# Designing a nanobody against an Xcc1710-like protein

The target was an Xcc1710-like domain-containing protein: MPLNQEHPDYTYALRAADGRHAKVNEQILQQSFILMPDELVEHWPVPSLGQLQPAHMDAVLALNPAVILLGTGERQQFPSTDVLAACLTRGIGLEAMTNAAAARTYNVLASEGRRVALAMIVGG

Starting nanobody, numbered sequentially along the chain: EVQLQASGGGLVQAGGSLRLSCAASRSDFKYNNRGWYRQAPGKQRELVASINKNGIAYYPDSVKGRFAISRDNAENTVYLQMNSLKPEDTAVYYCNTISKDAELFWGQGTQVTVSS

Computed backbone of the complex, before any changes:
Amino acid sequence: MPLNQEHPDYTYALRAADGRHAKVNEQILQQSFILMPDELVEHWPVPSLGQLQPAHMDAVLALNPAVILLGTGERQQFPSTDVLAACLTRGIGLEAMTNAAAARTYNVLASEGRRVALAMIVGG
Amino acid sequence: EVQLQASGGGLVQAGGSLRLSCAASRSDFKYNNRGWYRQAPGKQRELVASINKNGIAYYPDSVKGRFAISRDNAENTVYLQMNSLKPEDTAVYYCNTISKDAELFWGQGTQVTVSS
């Protein structure tokens, strides 16, 4: 039998999120991270929105999401047009929102079985 | 730094099969997310398969059912079994890996050519 990979149950839930930390299941994250329902990348080297560049989205896109949620901290902020273009040229939408809103939206989409990626900026 | 070596490409008739391999130079990357992408001339590089550290695979609709990704952690290698190949599968195929720190590494490509 070849490797027949079934899509598993939803694994990672956001328990709390603000501009300084997030709680993914029982793990506290105090640095920016990337999360999908079945995978966590614990360190995303983007300490603030002002430092976010198109190349930083390469790792997010490599996880093959259907939609990207960008958590911008305590306040909704918008990434540069170059960052948006990096996602859109591959047909993937990016929605920017506060970390709290991103956490709630992520949990809803993940519970629906959607391939949502959450890129959350923490600490800045 | 990790180096990824993709191999196994070649010329094959439509309906045929090929198996690509991607060996990583460091064992500490064997548990990372791994992917296979392809790029045809004049096209953007596109995903054809990925497999995460837990062995969960994803395929876009264009190859689902025809391609299978697998990993052999003892050999630090990821494979792509490509069946029922079509001329539109002709491309340079690349493998990649993503570290837990969101570092993206690419291998050199291997050419796959599918003739009608």
């Amino acid at each position: 039998m070849p490797l027949n990979q079934e899509h598993p149950d939803y694994t990672y839930a956001l328990r709390a999120a603000d501009g300084r930390h997030a709680k993914v299941n029982e793990q506290i994250l105090q640095q920016s991270f990337i999360l999908m329902p079945d995978e966590l990348v614990e360190h995303w080297p983007v300490p603030s929105l002002g430092q976010l560049q198109p190349a930083h989205m390469d790792a997010v896109l490599a996880l093959n999401p259907a939609v990207i949620l960008l958590g911008t901290g305590e306040r909704q902020q918008f990434p540069s047009t170059d960052v948006l273009a990096a996602c859109l040229t591959r047909g993937i939408g990016l929605e920017a929102m506060t970390n709290a809103a991103a956490a709630r939206t992520y949990n809803v989409l993940a519970s629906e079985g959607r391939r949502v990626a959450l890129a959350m900026i923490v600490g800045g | 730094e990790v180096q990824l070596q993709a191999s196994g490409g070649g010329l094959v008739q439509a309906g045929g099969s090929l198996r690509l391999s991607c060996a990583a130079s460091r064992s500490d990357f064997k548990y990372n997310n791994r992917g296979w992408y392809r790029q045809a001339p004049g096209k953007q590089r596109e995903l054809v398969a990925s497999i995460n550290k837990n062995g969960i695979a994803y395929y876009p609709d264009s190859v689902k059912g025809r391609f299978a990704i697998s990993r052999d952690n003892a050999e630090n290698t990821v494979y792509l079994q490509m069946n029922s190949l079509k001329p539109e599968d002709t491309a340079v195929y690349y493998c990649n890996t993503i570290s837990k720190d969101a570092e993206l590494f690419w291998g050199q490509g291997t050419q796959v050519t599918v003739s009608s």

All structures and outcomes here were computed rather than measured, and real binding may differ.

## CDR1 beside target E39

With N33R, the binder likely ranked above the starting design. Binder N33 had made a hydrogen bond to target E39. The longer arginine formed a salt bridge with that glutamate and lay against both it and target L63. The added contact presumably outweighed any cost of placing a positive charge near target R115. This mutant became the running best.

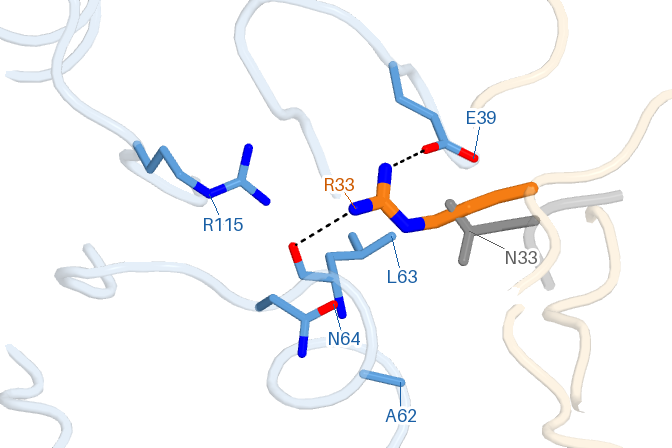
N33R near target E39, L63 and R115, with the old side chain in gray, the new one in orange and target residues in blue. The close-ups each come from a single predicted structure, whose polar contacts are dashed; some don't hold up in repeat predictions, and the text doesn't count them.

## CDR3 along target H43, W44 and the helix

The D101Y mutant was predicted to bind about as strongly as the running best. Aspartate had hydrogen-bonded to target H43, whereas tyrosine rested against it. Elsewhere, binder R33 lost its packing against target E39, and binder Y37 lost a hydrogen bond to the backbone of target A62. The ring contact may have offset these losses, but the edit was not kept.

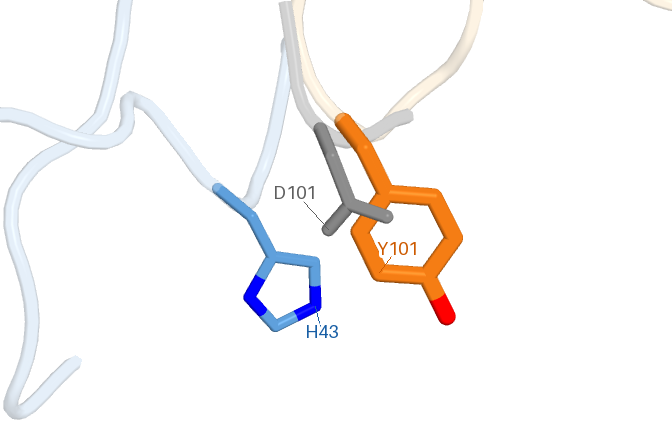
D101Y beside target H43.

Following A102F, the binder was expected to hold the target far less tightly. The alanine methyl group had sat against target W44, and with phenylalanine the nanobody could no longer be placed reliably on the target. An aromatic ring can pair well with tryptophan, but it needs room, which this site probably lacked.

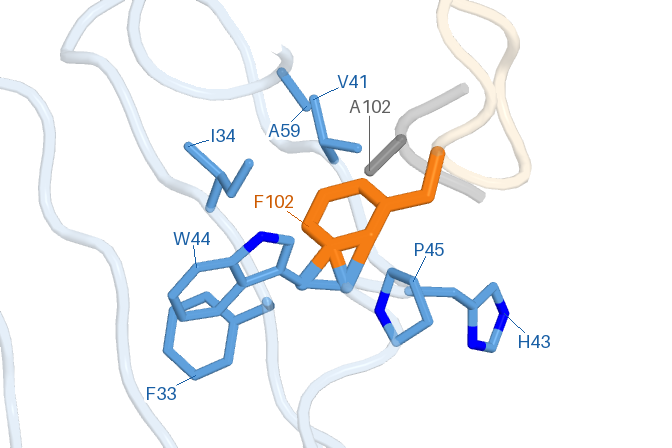
A102F among target I34, V41, H43 and W44.

A102N was also a large predicted loss for binding, leaving no dependable model of the complex. Asparagine is much smaller than phenylalanine, so even modest growth beside target W44 may have been too much. Burying a polar amide without hydrogen-bond partners could have added to the cost.

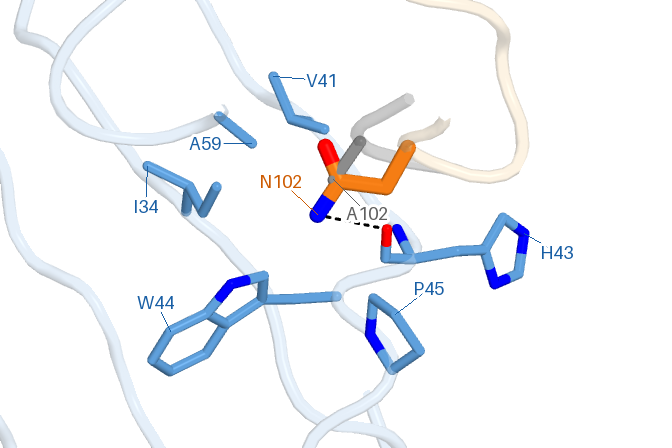
A102N near target V41, W44 and P45.

With I98V, the binder likely ranked alongside the running best. Isoleucine had packed against A62 and L63 on the target helix, while valine, one carbon shorter, only grazed these and target A59. The hydrogen bond from binder Y37 to the target A62 backbone also disappeared. Looser contact here seemed tolerable, though I98 stayed.

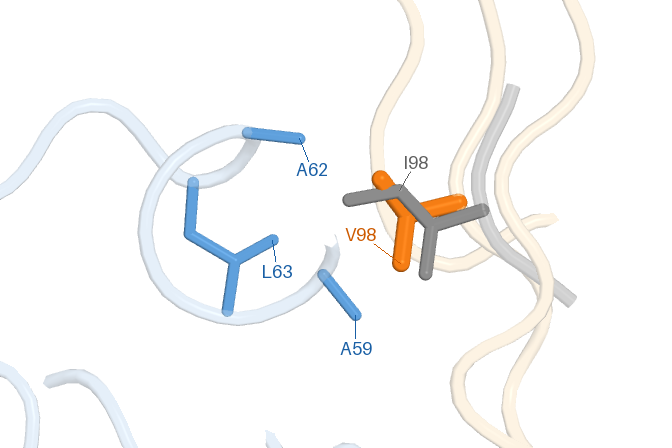
I98V facing target A59, A62 and L63.

The A102P mutant appeared, in the prediction, to bind far less strongly than the running best. Where alanine had fitted against target W44, proline gave no trustworthy bound arrangement. Proline is nonpolar too, but its ring adds bulk, restricts the backbone and removes the backbone NH, any of which might have disturbed the loop.

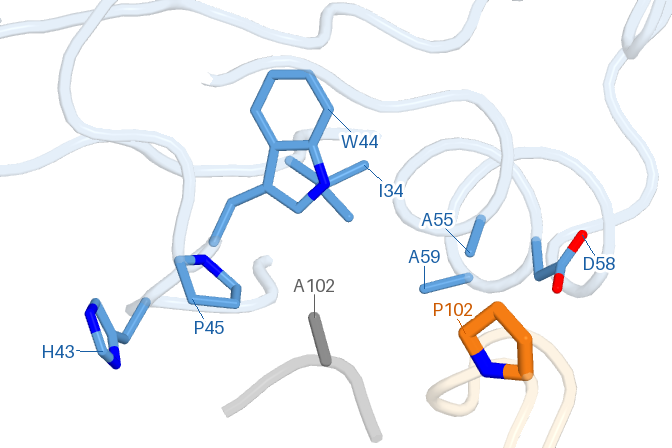
A102P laid onto the earlier design's pose, near target H43, W44 and A59.

## Across the CDR loops

After R33N, S99Y, D101G and L104Y together, binding was expected to be far weaker. In the running best, binder R33 had engaged target E39 and L63, and binder S99 had brushed target V41. Binder D101 had hydrogen-bonded to target H43, and binder L104 had leaned on target D58 and A62. The mutant had no reliable placement, so its contacts could not be compared, and no single edit could be blamed for a drop this large.

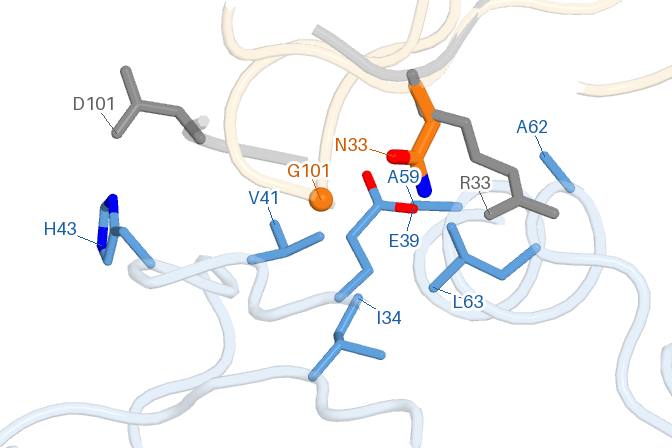
R33N and D101G laid onto the earlier design's pose, with target E39, H43 and L63.

The combination of N52K, I56N, A102W and L104R was a large computed loss, again without a credible complex. Binder N52 had hydrogen-bonded to target D38, while binder I56 had no stable contact. Binder A102 and L104 had supplied nonpolar packing against target W44 and the helix, respectively. Tryptophan at 102 was a natural suspect given the earlier mutants there, but its effect was not isolated. The running best still carried only N33R.

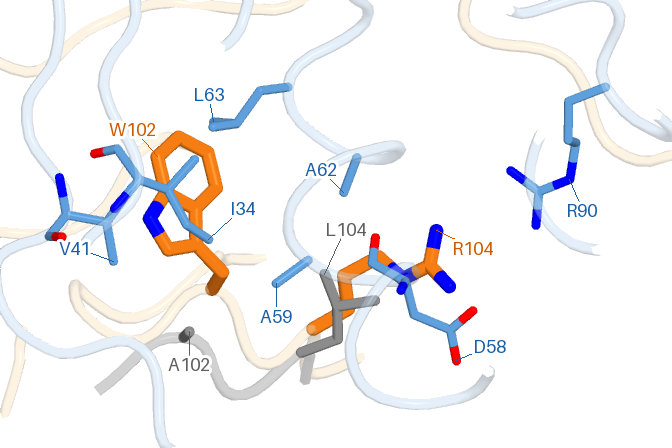
A102W and L104R laid onto the earlier design's pose, with target V41, D58 and A62.

## Side chains facing target E39 and H43

With R33S, the binder likely ranked below the running best. Serine made a backbone hydrogen bond with target E39 but gave up the salt bridge and the packing against target E39 and L63. Like the original asparagine, it was probably too short to cover this patch.

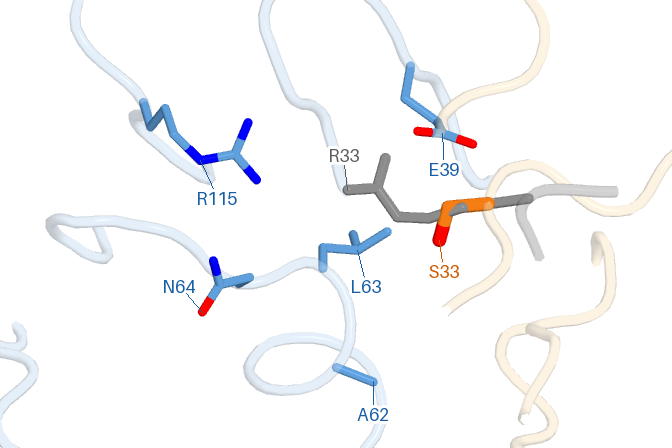
R33S near target E39, L63 and R115.

The D101L mutant was modelled as binding less strongly than the running best. Leucine replaced the hydrogen bond to target H43 with packing. Tyrosine had made the same trade without a penalty, so the contacts alone did not explain the difference. Perhaps this position preferred a side chain with some polar character.

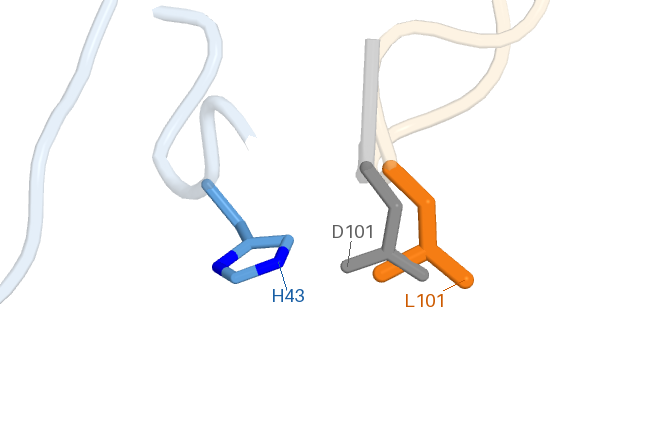
D101L beside target H43.

Following R33H, the binder was expected to hold on about as tightly as the running best. Histidine kept the packing against target E39 and L63, with neither the salt bridge nor the like charge near target R115. Taken with asparagine and serine, this suggested that covering the patch mattered more than carrying a charge. R33 was retained.

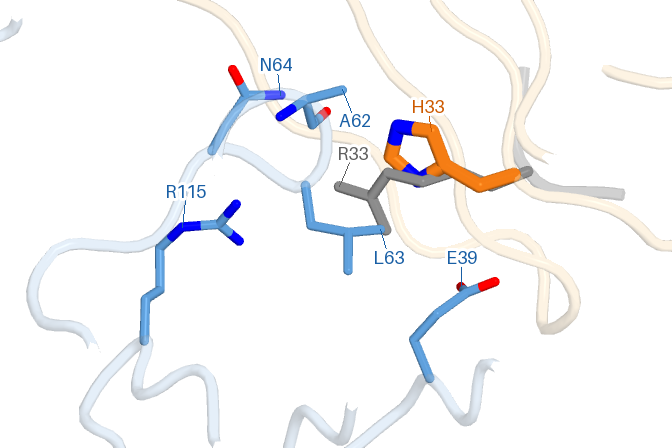
R33H near target E39, L63 and R115.

## CDR2 beside target N64 and R115

Y58F was binding-neutral in the prediction and was not carried forward. Phenylalanine lay against target R115 as tyrosine had, which suggested that the hydroxyl contributed little.

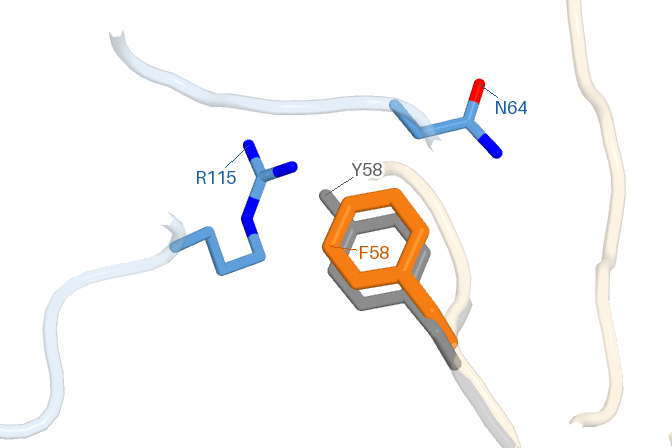
Y58F next to target N64 and R115.

With Y58I, the binder likely ranked far above the running best. Isoleucine still packed against target R115, but binder S50 gained a hydrogen bond to target N64, while binder Y37 lost its bond to the target A62 backbone. Replacing the ring with a smaller, branched side chain may have let the neighbouring surface settle better. The running best now carried N33R and Y58I.

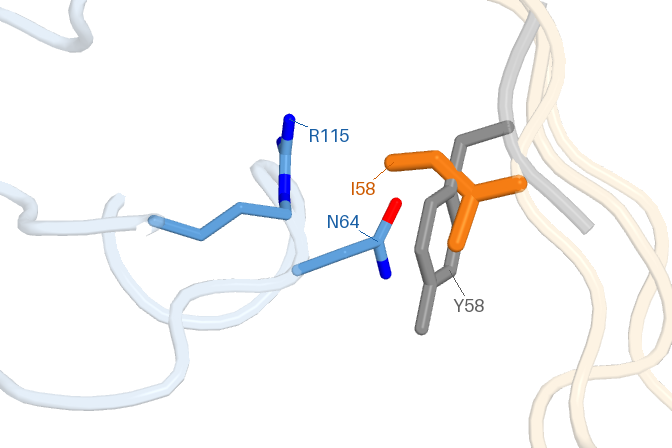
Y58I next to target N64 and R115.

## The target E42–H43 loop and the interface edges

On this new background, the D101Y mutant was predicted to bind about as strongly as the running best. Aspartate had been making only light contact with target H43 and P45. Tyrosine packed against that histidine, and binder K64 gained a hydrogen bond to target N4. The extra contacts brought no clear advantage, so D101 stayed.

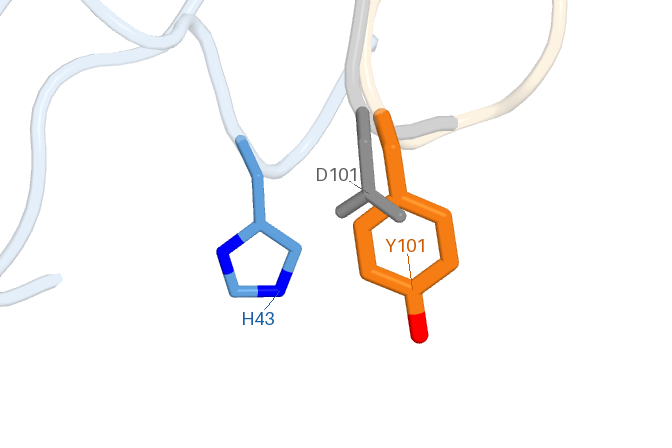
D101Y beside target H43.

Following D28T, F29V, I56N and K100N together, the binder was expected to grip the target more tightly. Binder positions 28, 29 and 56 had no persistent target contact before or after. Binder N100 kept the backbone-to-backbone hydrogen bonds that lysine had made with target E42 and H43. It also packed against target E42 and added a hydrogen bond to that residue's backbone. This made K100N a plausible contributor, but no mutant isolated it, and the others could have acted through loop shape. All four edits entered the running best.

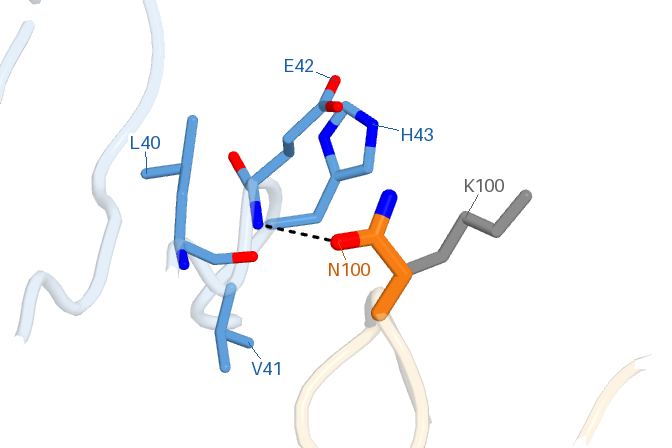
K100N alongside target L40, V41, E42 and H43.

S99T was computed to be binding-neutral and was left out. Threonine, like serine, only skimmed target V41, so its extra methyl group apparently found little to do.

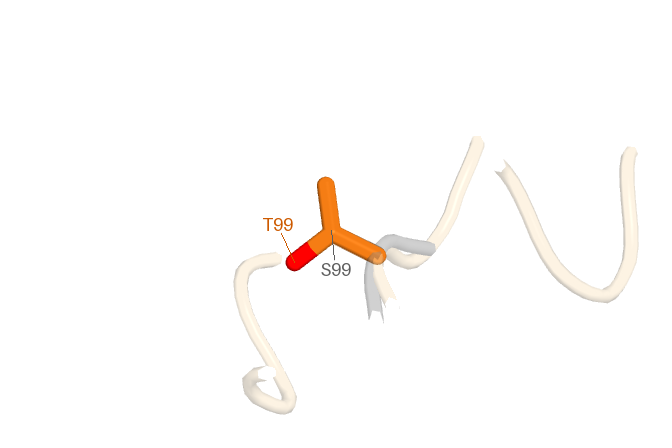
S99T, with no target residue close enough to be drawn.

## The base of CDR2

With S50K, the binder likely ranked far below the running best. Serine's hydrogen bond to target N64 gave way to one from lysine to the target L63 backbone, and the nanobody shifted. Binder R33 lost a salt bridge with target D38, its backbone hydrogen bond to target E39 and its packing against target L63.

New hydrogen bonds ran from binder R33 and Y37 to the backbones of target L40 and A62, respectively, and binder I98 met target A62, but these evidently did not compensate. The long lysine probably could not fit without displacing its neighbours, and S50 stayed.

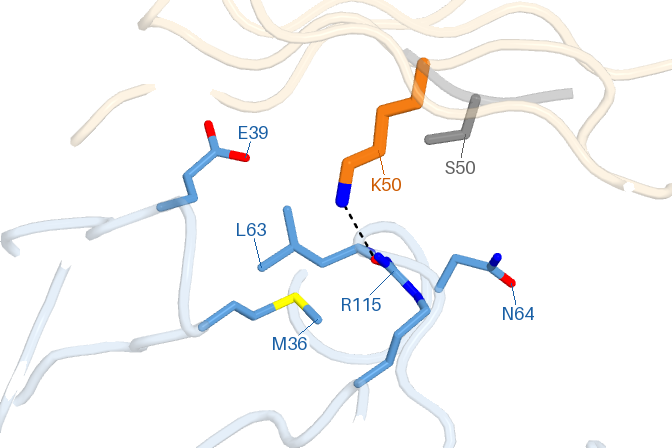
S50K among target M36, E39, L63, N64 and R115.

## What this target wants from a binder

The overall best design carried D28T, F29V, N33R, I56N, Y58I and K100N. It was predicted to bind far better than the start, with a confidently modelled interface.

Final sequence: EVQLQASGGGLVQAGGSLRLSCAASRSTVKYNRRGWYRQAPGKQRELVASINKNGNAIYPDSVKGRFAISRDNAENTVYLQMNSLKPEDTAVYYCNTISNDAELFWGQGTQVTVSS

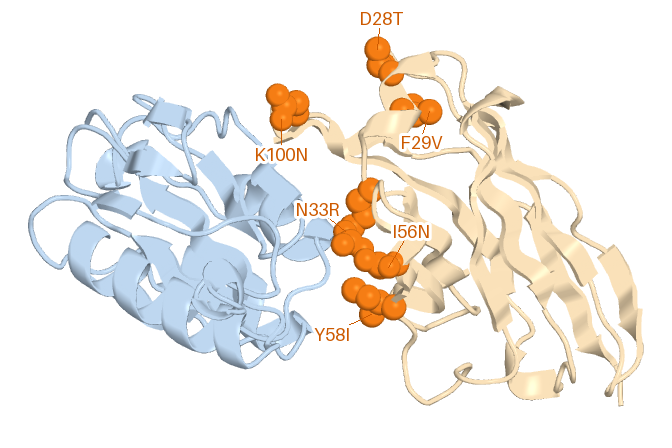
The whole final complex, with the target in pale blue, the binder in pale orange and side chains that differ from the start as orange spheres.

The predictions favored a residue at binder position 33 large enough to reach both target E39 and L63. Arginine and histidine both served, and in the final design arginine formed salt bridges with target D38 and E39. At binder position 58, isoleucine was strongly preferred over tyrosine or phenylalanine against target R115. Small polar groups completed this side, with binder S50 hydrogen-bonding to target N64 and binder N52 to target D38. The binder's framework also met target N64, through a hydrogen bond from Y37 and packing from L47.

In CDR3, the favored design paired the backbone of binder N100 with target E42 and H43 and kept a small alanine at 102 against target W44. Aliphatic binder residues I98 and L104 covered the target helix. There was some latitude in the binder for valine at 98, threonine at 99 and tyrosine at 101.

The predictions argued most strongly against larger residues at binder position 102 and lysine at 50, and also against short side chains at 33 and leucine at 101. Overall, they favored matching each side chain to the space available, since extra contacts alone did not reliably help.